The surface this binder covers is a patch of loops on a CaiB/BaiF family protein from a Myxococcales bacterium, where aromatic and aliphatic side chains lie among charged ones. The binder is a 72-residue miniprotein that meets the patch with its second and third helices and the loop between them.

Target sequence: MDARTFERELSRLRERAGAARGTPECFESTGCQNCSRCLFCTDCRDSHGCTYAVACVGCTFLTHARGCTACHKGTHLVDCTRCVDSRYLEACTDCADCTYCFGCVGLVGKEFHLLNQPYDRKTWFRLVAALRAERG

Starting binder: SERRLRRIERRALRKLRRQGFDVDNPRFRERLRRLRRFMRPLIEEGAYTYEVYEEAVIILAERFEREQREKQ

The two are predicted to dock like this:
Amino acid sequence: MDARTFERELSRLRERAGAARGTPECFESTGCQNCSRCLFCTDCRDSHGCTYAVACVGCTFLTHARGCTACHKGTHLVDCTRCVDSRYLEACTDCADCTYCFGCVGLVGKEFHLLNQPYDRKTWFRLVAALRAERG
Amino acid sequence: SERRLRRIERRALRKLRRQGFDVDNPRFRERLRRLRRFMRPLIEEGAYTYEVYEEAVIILAERFEREQREKQ
Repeated sequence: MDARTFERELSRLRERAGAARGTPECFESTGCQNCSRCLFCTDCRDSHGCTYAVACVGCTFLTHARGCTACHKGTHLVDCTRCVDSRYLEACTDCADCTYCFGCVGLVGKEFHLLNQPYDRKTWFRLVAALRAERG
Repeated sequence: SERRLRRIERRALRKLRRQGFDVDNPRFRERLRRLRRFMRPLIEEGAYTYEVYEEAVIILAERFEREQREKQ
């Protein structure tokens, strides 16, 4: 086999795999590119194992996510970047094992933080509700 | 296992029925079968959990109800 034949066949295999991965490996998803094992996702890219994710890029194993980048293993994430094993985060970056955090950066194992400061549950929900109303 | 998957499914359908979702609609049931067929091997290989399956059933019902309202 010469190099030209090799390159042609390799290109054909790549195209076939890409087409199969983009559509048959996702359930009821639209506008997704290079995604696999996703369910009910819209406009995601390079994402795998996500459910009900919208406009996520480079994410894995998220459920209920929107606008996230490079996030892995989490649920109810909005506009997060590089967050892992977290839930109920919005506008967070580089957080891990966090729950109910808003606008936080670099936290590990924290709950009810806003701009990296701790709050009690009632106050946190009140402040976040006000911020969400202004932002959206 | 198939037995645990169906138990979780039945639990989700009971909750949805109490909330007024038309979970006995044949078209919904067909999509539910497709969802189950899609997710079963993924759960068996560890890519998804049973809790995510329960959530997926709920989402499917919500999508079905929304689609029915938009047709009317």

All structures and effects on binding described here are computed, not measured in a laboratory. Each variant makes two substitutions in the best design so far and is compared with it. Substitutions always refer to the binder.

## Positions 31 and 42

Problem: In helix 2, Arg31 forms a salt bridge with target Glu28, and Leu42 rests against target Arg37. What do Arg31→Met and Leu42→Met do?

Solution: They are predicted to diminish binding sharply. Each methionine touches the same partner as before, but neutral Met31 cannot form a salt bridge, which may account for part of the loss.

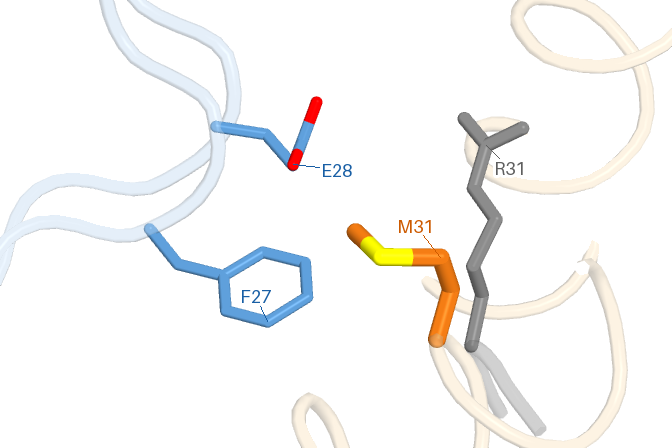
Arg31→Met beside target Phe27 and Glu28, with the old side chain gray, the new one orange and target residues blue. The close-ups each come from a single predicted structure, whose polar contacts are dashed; the description keeps to bonds found in a majority of the models.

## Positions 48 and 52

Problem: The binder's loop residue Tyr48 hydrogen-bonds to the backbone of target Arg37, Gly49 and Cys50, while Val52 in helix 3 grazes target Thr51 and Thr63. How do Tyr48→Glu and Val52→Tyr fare?

Solution: Predicted affinity is lower. The binder's new Tyr52 meets target Leu39 and hydrogen-bonds to Thr51, but Glu48 only brushes the surface. Losing the backbone bonds probably outweighs the gain.

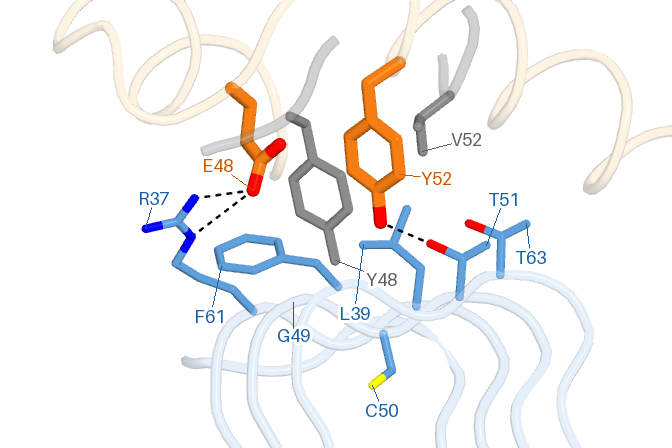
Tyr48→Glu and Val52→Tyr near target Arg37, Leu39, Gly49 and Thr51.

## Positions 45 and 63

Problem: Glu45 in helix 2 pairs with target Arg37. Arg63 in helix 3 pairs with target Glu28 and leans on Phe40. What follows from Glu45→Asp and Arg63→Tyr?

Solution: Predicted affinity is much lower. Tyr63 stays against Phe40, but Asp45, perhaps too short, finds no lasting partner. Both salt bridges disappear, as does binder Glu55's hydrogen bond to target His64. A new bond from binder Arg66 to target Tyr52 apparently cannot compensate.

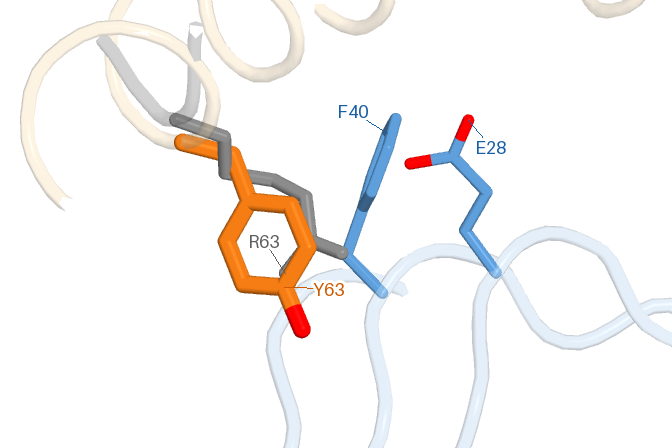
Arg63→Tyr with target Glu28 and Phe40.

## Positions 48 and 55

Problem: Tyr48 bonds to the target backbone and touches Leu39, while Glu55 in helix 3 hydrogen-bonds to target His64. What about Tyr48→Arg with Glu55→Leu?

Solution: The pair is predicted to boost binding, and both substitutions are carried forward. Arg48 keeps the backbone bonds to target Arg37 and Gly49, drops the one to Cys50 and adds a bond to Thr51. Leu55 lies against His64. Arginine's long reach and multiple donors may suit this loop, though either substitution could be responsible.

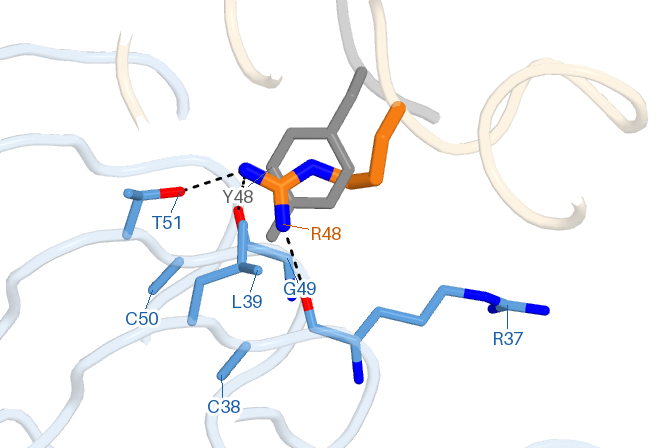
Tyr48→Arg among target Arg37, Gly49, Cys50 and Thr51.

## Positions 3 and 47

Problem: Arg3 in helix 1 has no stable contact, and Ala47 in the loop just skims target Arg37 and Phe61. Do Arg3→Ala and Ala47→Asp matter?

Solution: Predicted affinity is higher, and this variant becomes the best design so far. Asp47 forms a salt bridge with Arg37 and nestles against Phe61. Since Ala3 also makes no steady contact, the new charge pair is the likelier explanation.

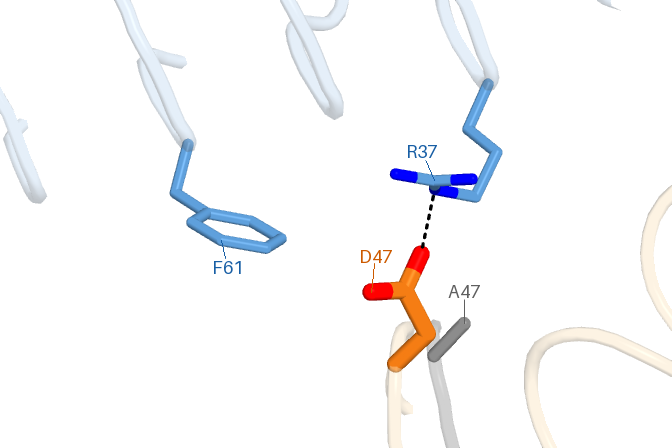
Ala47→Asp beside target Arg37 and Phe61.

## Positions 52 and 60

Problem: In helix 3, Val52 lightly touches target Thr51, and Leu60 sits on target Phe40. How does the design respond to Val52→Tyr and Leu60→Lys?

Solution: The variant is predicted to diminish binding greatly and cannot be placed reliably on the target. Tyrosine at 52 allowed a defined complex earlier, so suspicion falls on lysine, which replaces a hydrophobic contact with a charged group.

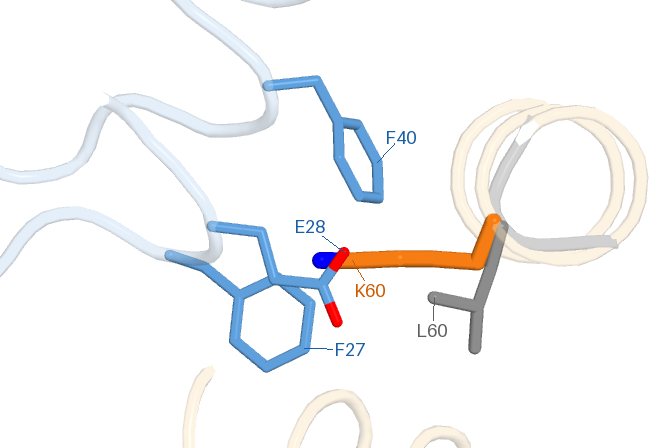
Leu60→Lys, overlaid on the earlier design's pose, near target Phe27, Glu28 and Phe40.

## Positions 38 and 63

Problem: Phe38 in helix 2 lies among target Glu25, Cys26, Phe27, Arg37 and Leu39, while Arg63 meets target Glu28 and Phe40. What comes of Phe38→Met and Arg63→Tyr?

Solution: A large drop in predicted affinity. Met38 reaches target Pro24 but leaves Glu25 and Arg37. Tyr63 trades the salt bridge for a bond to Phe40's backbone, and binder Leu55 leaves target His64. Flexible methionine may be a poor replacement for a flat ring.

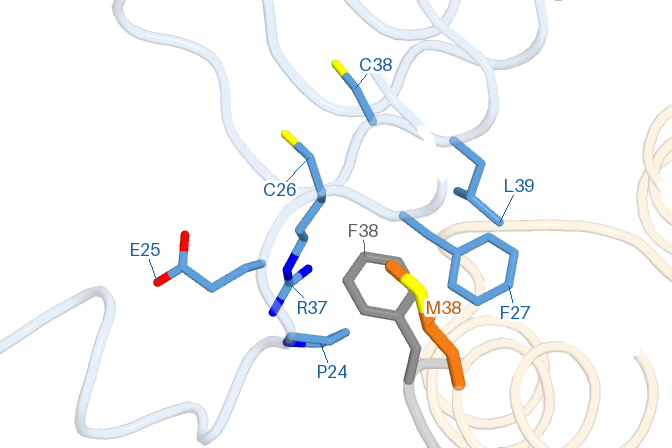
Phe38→Met among target Pro24, Cys26, Phe27 and Leu39.

## Positions 6 and 63

Problem: Arg6 in helix 1 has no regular partner, whereas Arg63 contacts target Glu28 and Phe40. What is the effect of Arg6→Leu and Arg63→Ile?

Solution: Predicted affinity is essentially unchanged, and the variant is not kept. Leu6 makes no steady contact. Ile63 touches target Phe40 and Tyr52, and binder Ile59 reaches target His64. Extra packing seems able to offset the lost salt bridge.

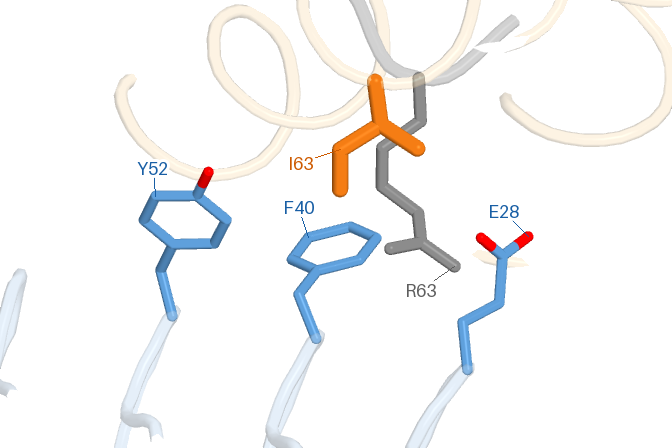
Arg63→Ile with target Glu28, Phe40 and Tyr52.

## Positions 34 and 60

Problem: Arg34 in helix 2 lies against target Phe27, and Leu60 against target Phe40. Where do Arg34→Trp and Leu60→Gln lead?

Solution: To far lower predicted affinity, with no trustworthy binding pose. Tryptophan may crowd Phe27, but this outcome also echoes the lysine variant, suggesting that Phe40 prefers a nonpolar neighbor at 60.

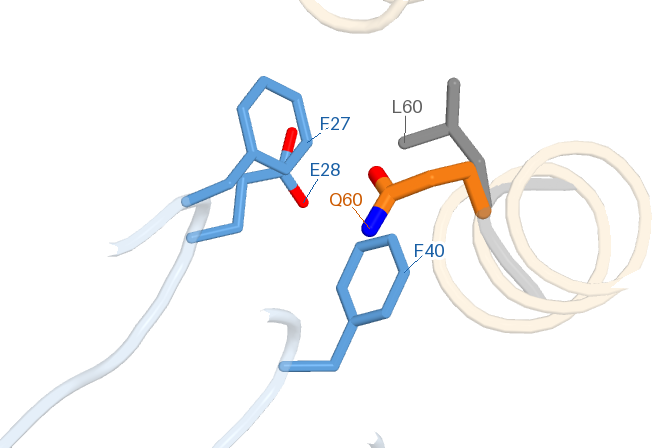
Leu60→Gln, superimposed on the earlier design's pose, near target Phe27, Glu28 and Phe40.

## Positions 21 and 48

Problem: The binder's loop residue Phe21 has no consistent target contact, while Arg48 hydrogen-bonds to target Arg37, Gly49 and Thr51. What do Phe21→Tyr and Arg48→Tyr bring?

Solution: They are predicted to diminish binding steeply. Tyr48 retains the backbone bonds and touches target Leu39, but loses the bond to Thr51. That hardly explains so large a drop, and Tyr21, still off the interface, might affect the binder's own fold.

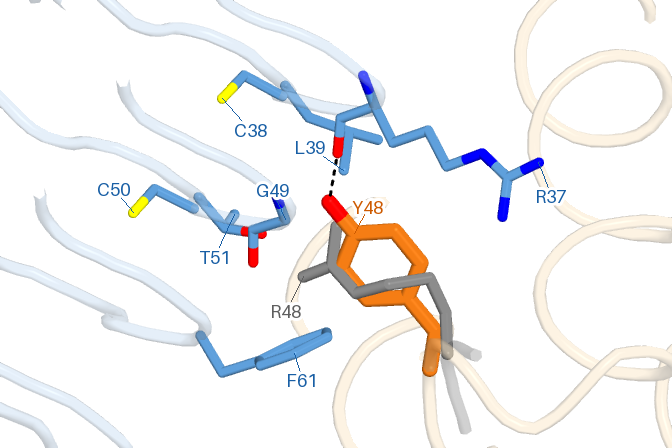
Arg48→Tyr near target Arg37, Leu39, Gly49 and Thr51.

## Positions 35 and 47

Problem: Leu35 in helix 2 touches target Phe27, and Asp47 pairs with target Arg37 beside Phe61. How do Leu35→Trp and Asp47→Glu turn out?

Solution: Predicted affinity falls heavily, and the binder's placement becomes uncertain. Both side chains grow, so tryptophan could be too bulky or glutamate too long, but there are no dependable contacts to settle it.

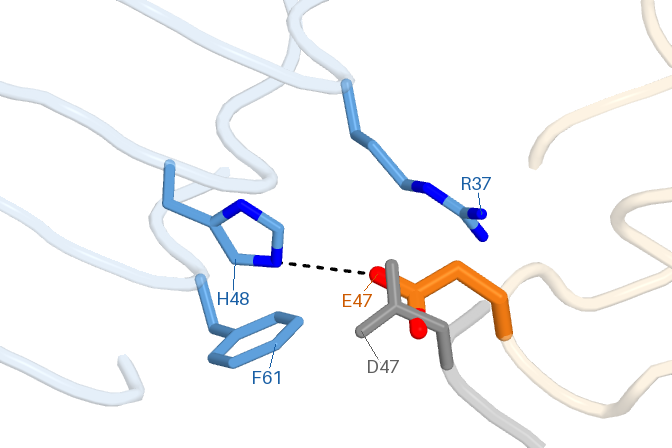
Asp47→Glu near target Arg37, His48 and Phe61.

## Positions 38 and 42

Problem: Phe38 spans the target surface from Glu25 to Leu39, and Leu42 touches target Arg37. What happens with Phe38→Leu and Leu42→Gln?

Solution: This pair is predicted to diminish binding. Gln42 still meets Arg37, but Leu38 keeps only Glu25 and Phe27, and binder Arg34 slips off Phe27. Leucine appears too small to cover the site.

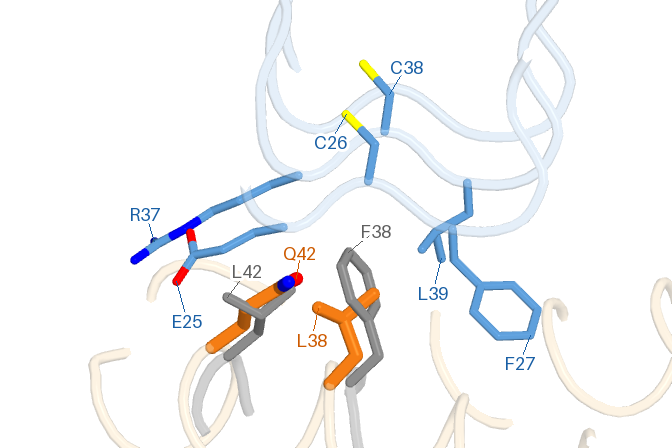
Phe38→Leu and Leu42→Gln near target Glu25, Phe27, Arg37 and Leu39.

## Positions 48 and 63

Problem: Arg48 bonds to target Arg37, Gly49 and Thr51, and Arg63 pairs with target Glu28. What results from Arg48→Trp and Arg63→Val?

Solution: Predicted affinity is lower. Trp48 lies against target Arg37 and Leu39 without hydrogen-bonding. Val63 touches target Phe40 and Tyr52 much as the tolerated isoleucine did, which points to position 48 as the likelier cost.

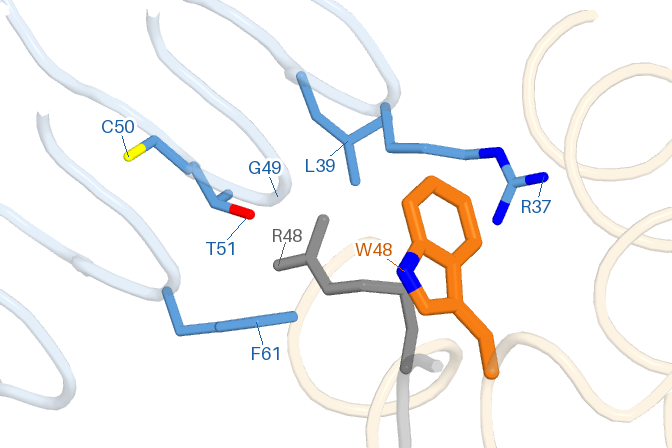
Arg48→Trp near target Arg37, Leu39, Gly49 and Thr51.

## Positions 38 and 63 again

Problem: Phe38 sits among target Phe27, Leu39 and their neighbors, and Arg63 meets target Glu28 and Phe40. How do Phe38→Trp and Arg63→Phe compare?

Solution: Their predicted affinity is much lower. Trp38 keeps the old contacts, adds target Cys38 and bonds to Glu25's backbone. Phe63 loses the salt bridge but touches target Phe40 and Tyr52. These contacts do not explain the loss, though the larger rings might strain the fit.

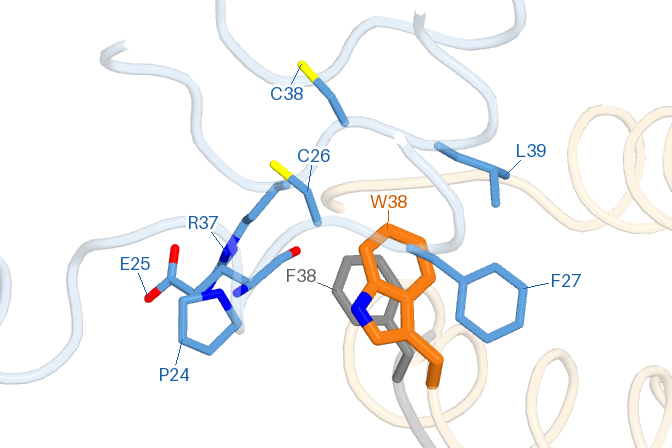
Phe38→Trp among target Glu25, Phe27, Cys38 and Leu39.

## Positions 38 and 59

Problem: Phe38 covers target Phe27 and nearby residues, while Ile59 in helix 3 touches target Phe40 and Tyr52. What do Phe38→Leu and Ile59→Leu change?

Solution: Predicted affinity drops sharply. Leu59 keeps both partners, but Leu38 touches only Phe27. Binder Arg34 also leaves Phe27, and Arg63 leaves Phe40, suggesting that packing loosens along both helices.

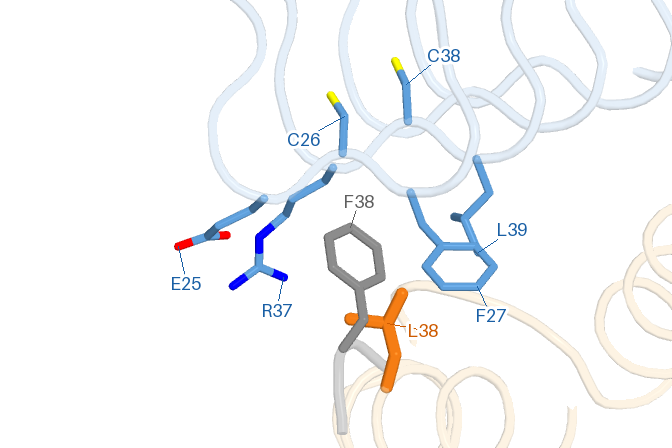
Phe38→Leu near target Cys26, Phe27, Arg37 and Leu39.

## Positions 38 and 59 again

Problem: With Phe38 against target Phe27 and Leu39, and Ile59 against target Phe40 and Tyr52, what do Phe38→Met and Ile59→Phe do?

Solution: They are predicted to diminish binding greatly. Here Met38 preserves all of phenylalanine's partners. Phe59, however, abandons Phe40 and Tyr52 for target His64, which binder Leu55 no longer touches. The ring may not fit isoleucine's space, though methionine could contribute too.

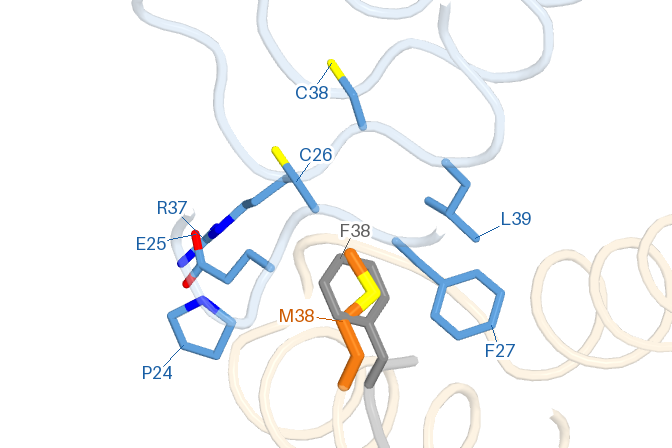
Phe38→Met among target Glu25, Phe27, Arg37 and Leu39.

## Positions 47 and 48

Problem: Asp47 pairs with target Arg37, and Arg48 bonds to the target backbone and Thr51. What follows from Asp47→Leu and Arg48→Tyr?

Solution: Predicted affinity is far lower. Leu47 touches target Arg37 and Phe61 but offers no countercharge. Tyr48 bonds to the backbone as it did originally, without the Thr51 bond. The missing polar interactions probably matter.

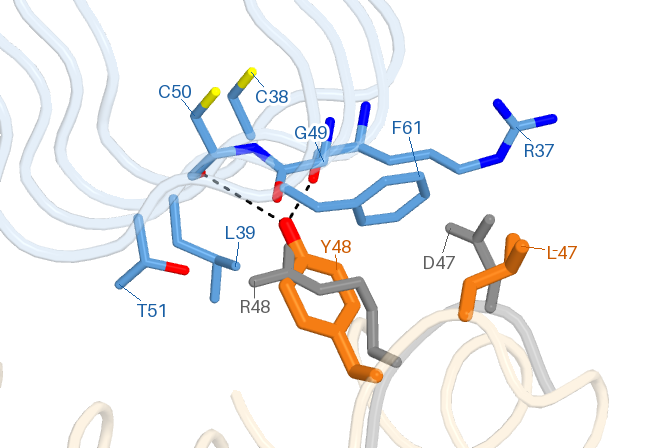
Asp47→Leu and Arg48→Tyr near target Arg37, Gly49, Thr51 and Phe61.

## Positions 38 and 47

Problem: Phe38 and Asp47 both contact target Arg37, by packing and by a salt bridge respectively. What is the outcome of Phe38→His and Asp47→Arg?

Solution: The pair is predicted to diminish binding severely. His38 bonds to target Glu25's backbone but loses Arg37 and Leu39. Arg47 pairs with Glu25 yet sits close to positive Arg37, while binder Glu45 nears negative Glu25. Repulsion and reduced packing are both plausible causes.

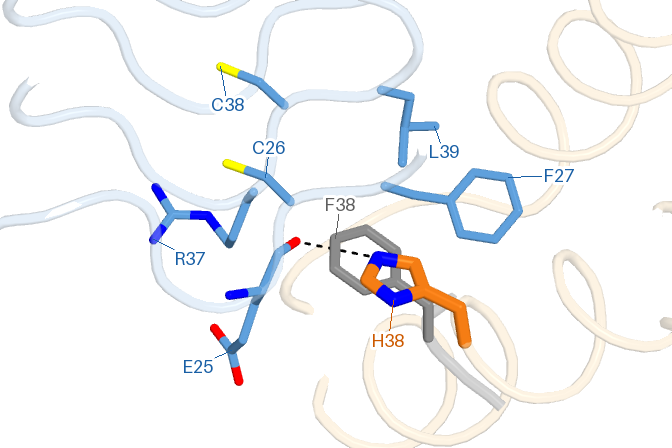
Phe38→His near target Glu25, Cys26, Phe27 and Arg37.

## What the target wants

The best design overall carries Arg3→Ala, Ala47→Asp, Tyr48→Arg and Glu55→Leu. Its predicted affinity is much higher than the starting binder's, and its interface is modelled with confidence.

Final binder: SEARLRRIERRALRKLRRQGFDVDNPRFRERLRRLRRFMRPLIEEGDRTYEVYELAVIILAERFEREQREKQ

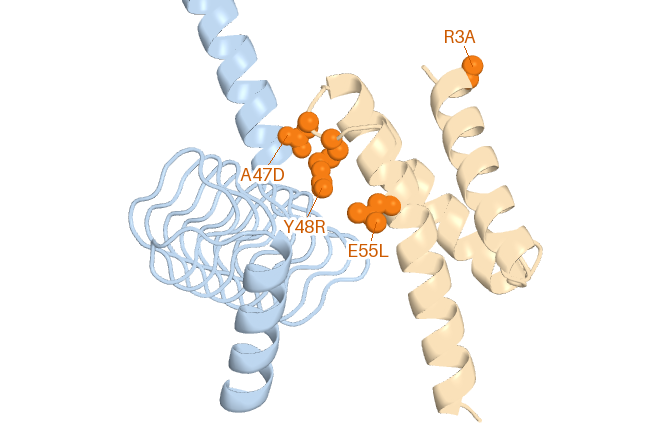
The final complex, with the target pale blue, the binder pale orange and side chains that differ from the start as orange spheres.

Because substitutions came in pairs, individual preferences remain inferences. In helix 2, the predictions favor Phe38 across target Phe27, Arg37 and Leu39, supported by Arg34, Leu35, Met39 and Leu42, with Arg31 pairing with target Glu28. In the loop, they favor a short acid at 47 facing target Arg37, and arginine at 48 bonding to the target backbone and Thr51.

In helix 3, they favor aliphatic side chains: Leu55 against target Thr63 and His64, Ile59 against Phe40 and Tyr52, and Leu60 against Phe40. Position 63 appears to accept arginine or isoleucine.

The predictions argue against replacing Phe38, removing or reversing the charge at 47, giving up the hydrogen bonds at 48, placing polar residues at 60, or adding aromatic bulk at 34, 35, 59 or 63.